Mutational analysis of a nanobody designed against an NtrC family response regulator

The target was a DNA-binding NtrC family response regulator from Pseudomonadaceae.

Target sequence: MNQASSPLGSYRPLLLLVEDEPLLRELATEALEALVDLQVIAVSTADAALNYLEQNGARIDVLFTDVRMPGRLDGEALAQLVAQRWPHIPVILTSGDRLAVPRGAGRTRFMPKPWHIDDMANCVNEALGQSRVA

Starting nanobody, numbered sequentially along the chain: QVQLQESGGGLVQPGGSLRLSCAASGSISGIKTVGWYRQAPGKQREPVAISGNDGRTYYAEPVKGRFTISRDNAQNKVYLQMNSLKPEDTAVYYCWLLDTAEKTFSWGQGTQVTVSS

In silico complex, binder last:
């Protein structure tokens, strides 16, 4: 296992992004890395996200996932698995459709598409328990 | 602060073309990512195209093959070439940029594009 940073050095939060549309994946990656000062790991399916979590879940600080995507697992199912198996990870679900985030879904939030870049950064900061200095 | 000014909008017939320009001024030390959003009447802003500093470009599905983003880093300008315009492209178009040195996100004031016969 590579050590990317010292245990005593600076810490950069790690965001797992699950988005199958390349424009949105690049937009979110660039905006969040610059505005929130975090590292983004981007995958295009919930199945790939689960594989990453199986190996790296302890290091993930926030999951940002589309609800609808190709594969066996959708984003709501992924969010439920994360709430059970990695409860330290807040989840942001995003969709072009209206959603009701279930009560008691742990630390799950909803962010509608289309994204405004400032709203996206603020939502991630809130999920991390951080406030952006205006 | 960075100031962004769009130009090149207007009224055009379906099938026509427009070229939008966006000039950035002010305290700019480095630009990593630039792009365009649009806002159609009664809708929220949505991303249209982005260009990274390395020249990679990404487009929303409704505009792929019709729109081309480009940039001139020496002059701090961003362009959007819009071909084969359709009525659903009618919107206010906003440029934006990410200033990597200041870690800030800046918007322009917008330019109206109207595609109508």
């Amino acid at each position: 296992m590579n050590q990317a940073s010292s245990p005593l050095g600076s810490y950069r939060p790690l965001l797992l992004l699950v988005e199958d549309e390349p424009l949105l994946r690049e937009l979110a990656t660039e905006a969040l890395e610059a505005l929130v000062d975090l590292q983004v790991i981007a995958v295009s399916t919930a199945d790939a996200a689960l594989n990453y979590l199986e190996q790296n879940g302890a290091r993930i600080d926030v999951l940002f996932t589309d609800v609808r995507m190709p594969g066996r697992l959708d984003g709501e199912a992924l969010a439920q698995l994360v709430a059970q198996r990695w409860p330290h990870i807040p989840v942001i679900l995003t969709s072009g459709d209206r959603l009701a985030v279930p009560r008691g879904a742990g630390r799950t939030r909803f962010m509608p598409k289309p994204w405004h870049i400032d709203d996206m950064a603020n939502c991630v900061n809130e999920a991390l328990g951080q406030s952006r200095v205006a | 602060q960075v100031q962004l000014q769009e130009s090149g909008g207007g009224l055009v017939q379906p099938g026509g073309s427009l070229r939008l320009s966006c000039a950035a001024s002010g305290s700019i030390s480095g630009i990593k990512t630039v792009g365009w959003y649009r806002q159609a009447p009664g809708k929220q802003r949505e991303p249209v195209a982005i260009s990274g500093n390395d020249g990679r470009t990404y487009y929303a599905e409704p505009v792929k093959g019709r729109f081309t983003i480009s940039r001139d880093n020496a002059q701090n300008k961003v362009y959007l070439q819009m071909n084969s315009l359709k009525p659903e492209d009618t919107a206010v178009y906003y440029c934006w940029l990410l200033d990597t040195a200041e870690k800030t996100f800046s918007w322009g004031q917008g330019t109206q594009v109207t595609v109508s016969s």

Binding was never measured; all structures and outcomes described here were predicted by a computational model.

The T100R mutant was predicted to bind better than the starting design and became the incumbent. In CDR3, threonine had made no lasting contact, whereas arginine formed salt bridges with target E30 and E33 and lay against A34. A long, positive side chain probably suited this acidic helix.

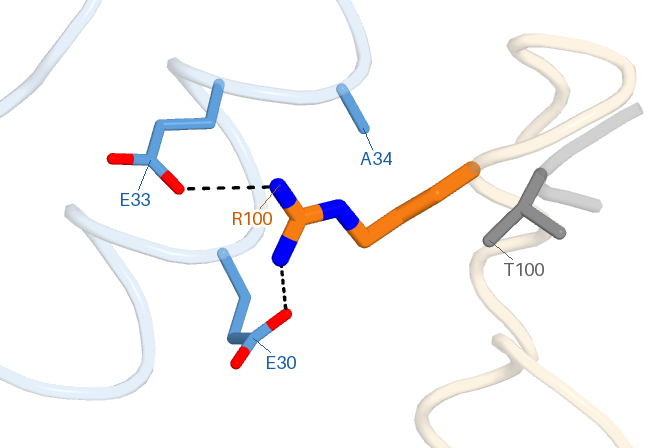
T100R beside target E30, E33 and A34, with the old side chain gray, the new one orange and target residues blue. Here and below, any dashes link polar atoms that lie close in one sampled model; a bond that most other predictions lack is treated as absent in the text.

T33Y+G52N+F105Y was strongly disfavored by the calculation. In CDR1, Y33 kept threonine's hydrogen bond to target E30 while spreading onto L23, E26 and L27. N52 reached target L23, and Y105 added H116 to phenylalanine's contact with I117. However, the nanobody shifted, and its framework Y37 lost a hydrogen bond to the backbone of target W115. The added bulk may have displaced it.

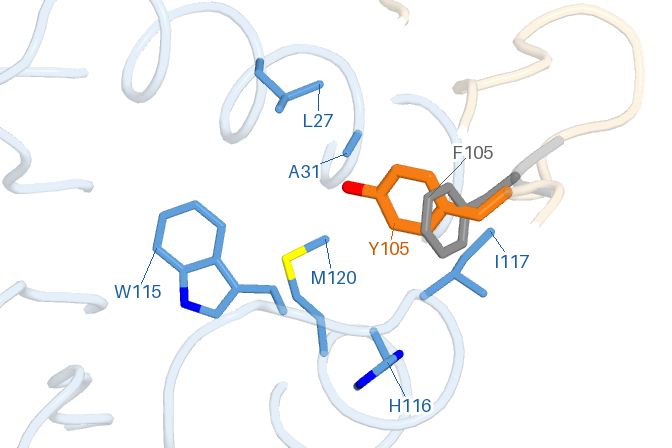
F105Y near target W115, H116 and I117, with the old binder superposed on the new pose.

L98S+R100F+T104V came out far behind in the prediction. No reliable binding mode emerged, so the new contacts were unknown. In the incumbent's CDR3, L98 had rested on target E30, A31, A34 and L35, R100 had supplied salt bridges, and T104 had only grazed L35. Lost packing and lost charge were both plausible causes.

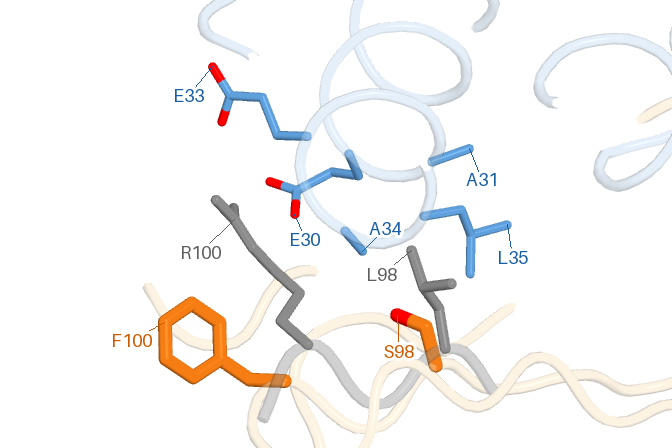
L98S+R100F placed on the earlier design's pose, with target E30, E33, A34 and L35.

Predicted affinity decreased with T33V. Valine resembles threonine in size but lacks its hydroxyl, and the hydrogen bond to target E30 gave way to contact with E26. The nanobody moved, breaking the bond from its Y37 to target W115, which suggested that the hydroxyl helped to hold the pose.

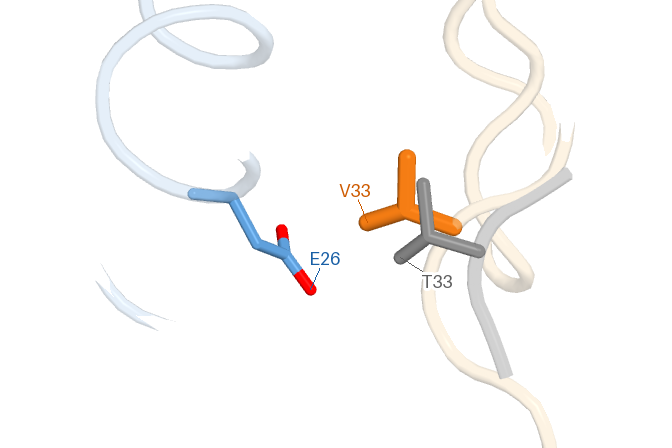
T33V beside target E26, with the old binder superposed on the new pose.

L98D was predicted to weaken binding greatly, and the model could not place the mutant with confidence. Aspartate probably suited this site poorly, since it would bring a negative charge to the largely nonpolar patch that leucine had covered, close to target E30.

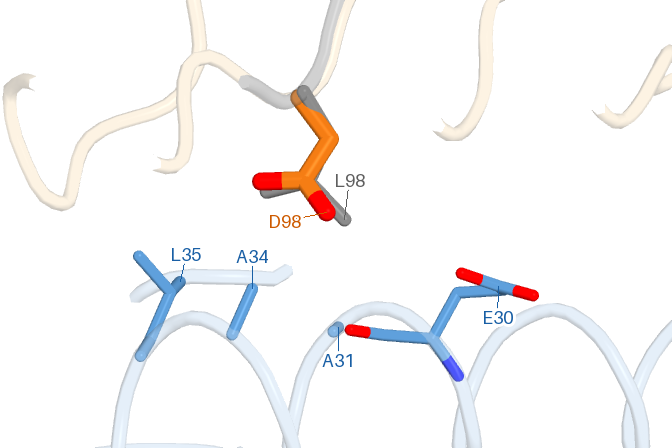
L98D placed on the earlier design's pose, with target E30, A31, A34 and L35.

G52L+K103R came out ahead in the prediction and became the incumbent. In CDR2, leucine reached target E30, where glycine had made no stable contact. In CDR3, arginine preserved lysine's salt bridge with target D37, packed against A34 and D37, and hydrogen-bonded to the A34 backbone, as its broad guanidinium group allows. Either mutation could have supplied the gain.

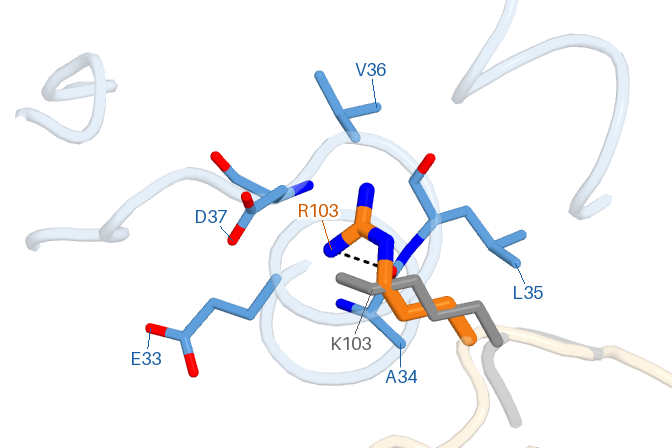
K103R beside target E33, A34 and D37.

With L98M+R103W, predicted affinity decreased sharply. Methionine stayed on target E30 and A34 but exchanged leucine's contact with L35 for A31. Tryptophan touched only A34, giving up the D37 salt bridge and the backbone hydrogen bond, so hydrophobic bulk may have been a poor replacement for arginine's polar interactions.

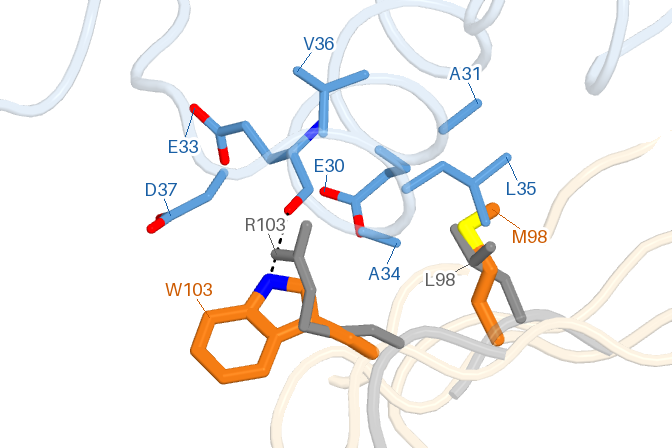
L98M+R103W with target E30, A31, A34, L35 and D37.

The calculation heavily disfavored L98Y+R103L and offered no dependable pose. The mutant put a large ring where leucine had fitted against the target helix and removed the charge that had paired with target D37. Their separate effects could not be resolved.

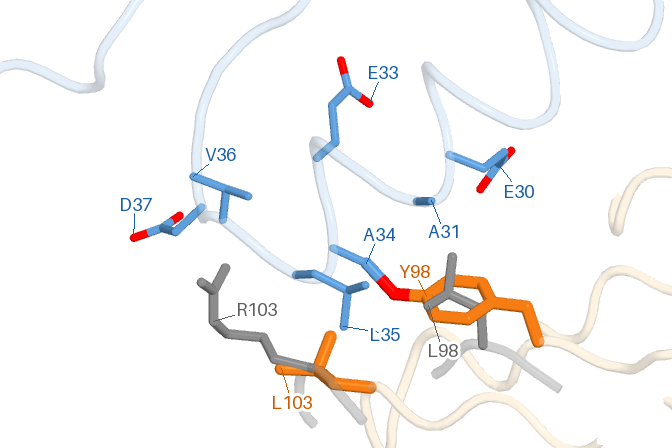
L98Y+R103L with target E30, A34, L35 and D37.

T33V+Y58D+L98I was predicted to bind much worse, in a shifted pose. V33 touched target E30 without hydrogen-bonding to it. In CDR2, Y58 had covered target P22, L23 and E26, whereas aspartate kept only L23 and sat near the like charge of E21. I98 left target A34 and L35 for A31 and I117. All three mutations could have contributed.

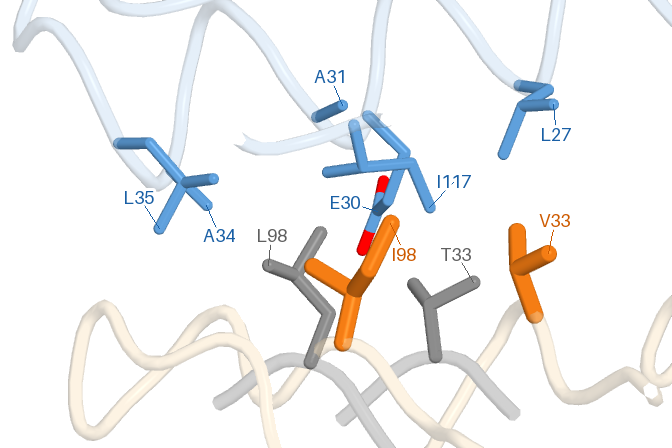
T33V+L98I with target E30, A31, A34, L35 and I117.

R100M+F105Y left predicted affinity essentially unchanged, and the incumbent was retained. Methionine kept arginine's packing on target E30 and A34 but not its salt bridges. Tyrosine kept phenylalanine's contacts with target L35 and I117 and added a hydrogen bond to D118, while nanobody Y37 lost its bond to target W115. Gains and losses may have cancelled.

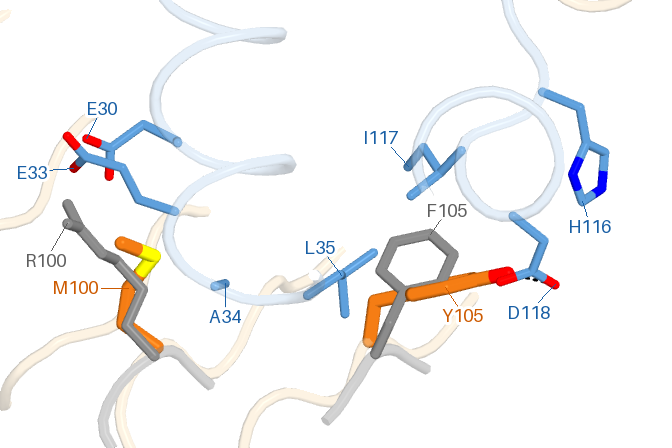
R100M+F105Y with target E30, E33, L35, I117 and D118.

Y59I+L98K fell far behind in the prediction and yielded no credible complex. Y59, in CDR2, had only skimmed target L23. Suspicion therefore rested more on lysine, whose charge would face the nonpolar target residues A34 and L35, although it was not tested alone.

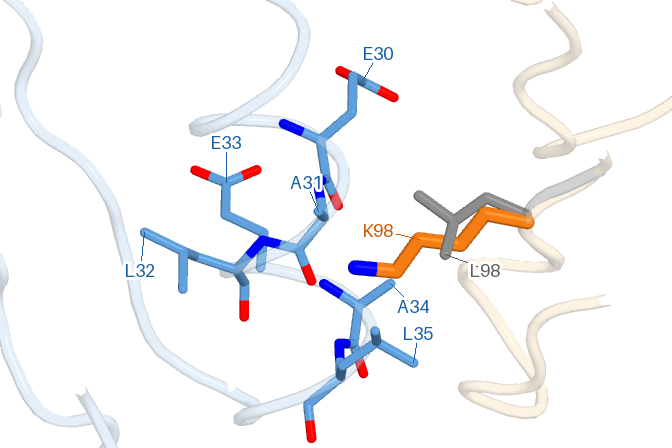
L98K placed on the earlier design's pose, with target E30, A34 and L35.

T33R+Y58M was predicted to weaken binding markedly. Arginine replaced threonine's hydrogen bond to target E30 with a salt bridge, and methionine covered the same target residues as tyrosine, P22, L23 and E26. These contacts did not explain the result, but the framework's loss of contacts with target L27, P114 and W115 may have mattered.

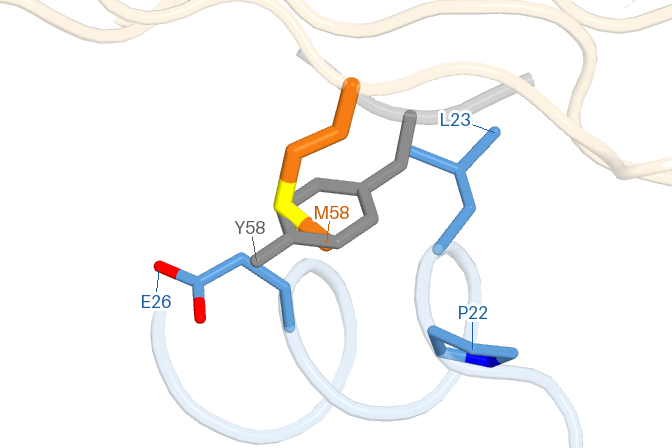
Y58M beside target P22, L23 and E26.

I50Y+R100E+T104R was predicted to bind far worse. In CDR2, tyrosine added target E26 to isoleucine's contacts with L23 and L27, while R104, like threonine, scarcely met L35. E100 kept only target A34, and nanobody T33 lost its hydrogen bond to E30. Replacing salt bridges with an acid beside target E30 and E33 was a likely, though not isolated, cause.

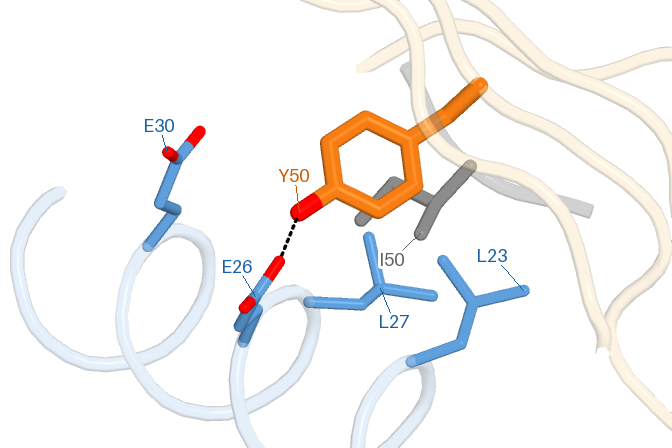
I50Y with target L23, E26, L27 and E30.

K32R+R56K+F105L was favored by the calculation and was carried forward as the incumbent. Neither lysine nor arginine at CDR1 position 32 made persistent contact, and CDR2 position 56 lost a marginal one with target E26. L105 covered target L35 and I117 as phenylalanine had, and framework W107 now reached I117. The smaller leucine may have allowed closer packing, but it could not be credited alone.

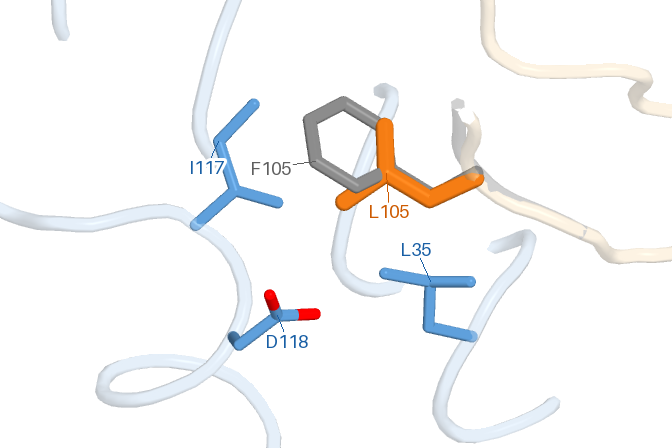
F105L beside target L35, I117 and D118.

L98E caused a large decrease in predicted affinity, with no trustworthy pose. Although longer than aspartate, glutamate presumably met the same difficulty of placing an acid on nonpolar target A34 and L35, next to E30.

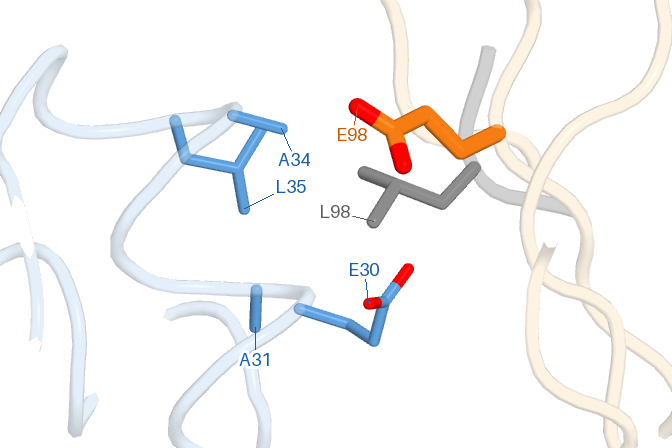
L98E placed on the earlier design's pose, with target E30, A31, A34 and L35.

Y59F came out about level in the prediction, so the incumbent stood. Both rings merely brushed target L23, and the hydroxyl appeared dispensable at this edge of the interface.

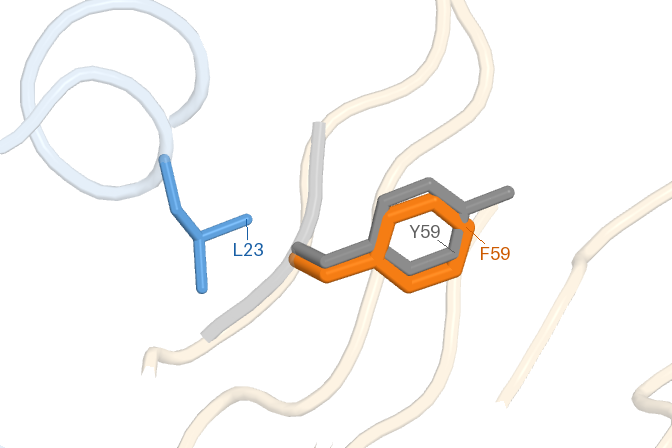
Y59F beside target L23.

L98Y was strongly disfavored by the calculation and left the pose uncertain. Tyrosine was thus poorly tolerated even with R103 intact, perhaps because its rigid ring could not fit where leucine had met target E30, A34 and L35.

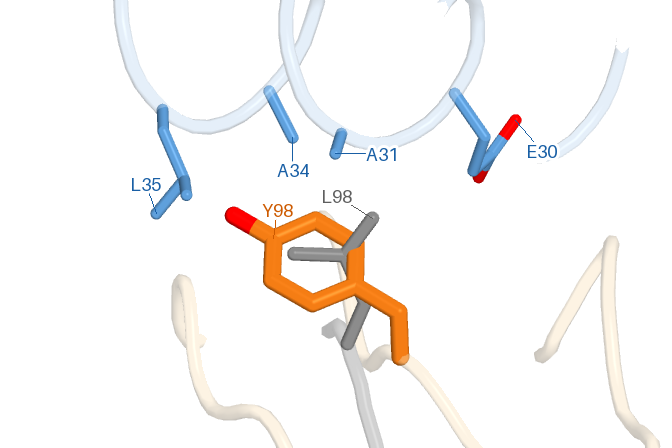
L98Y with target E30, A31, A34 and L35.

The best design combined T100R, G52L+K103R and K32R+R56K+F105L. It had a confidently modelled interface and was predicted to bind far better than the starting nanobody.

Final sequence: QVQLQESGGGLVQPGGSLRLSCAASGSISGIRTVGWYRQAPGKQREPVAISLNDGKTYYAEPVKGRFTISRDNAQNKVYLQMNSLKPEDTAVYYCWLLDRAERTLSWGQGTQVTVSS

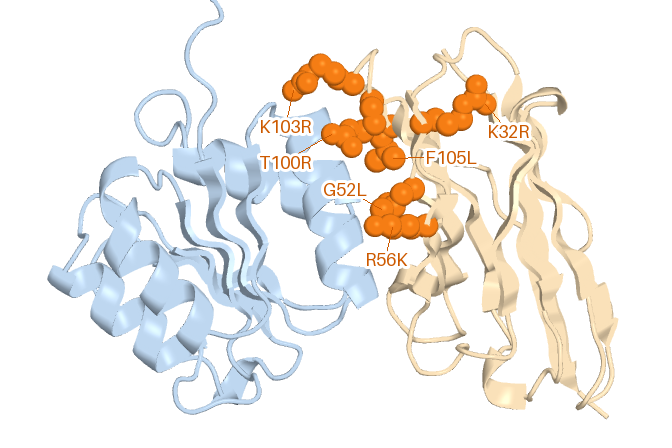
The final complex, with the target pale blue, the binder pale orange and side chains that differ from the start as orange spheres.

Overall, the predictions favored a binder that covered the target's nonpolar surface and met the neighboring acids with positive charge. Nanobody Y37, P47, I50, Y58 and W96 supplied hydrophobic packing across target L23, L27 and I117, and Y37 also bonded to the W115 backbone. Leucines at 98 and 105 covered target A34, L35 and I117, and another at 52 lay on E30. The preferred polar partners were threonine at 33 for target E30, arginine at 100 for E30 and E33, and arginine at 103 for D37, although the charge at 100 was dispensable in a mutant also carrying F105Y.

The predictions argued most clearly against replacing nanobody L98: acids and tyrosine were disfavored alone, as was every combination that altered it. They also argued against losing the T33 hydroxyl and, on evidence from combined mutations only, against acids at 58 or 100 and hydrophobic replacements for R103. Extra local contacts brought no predicted benefit when the framework lost its own hold on the target.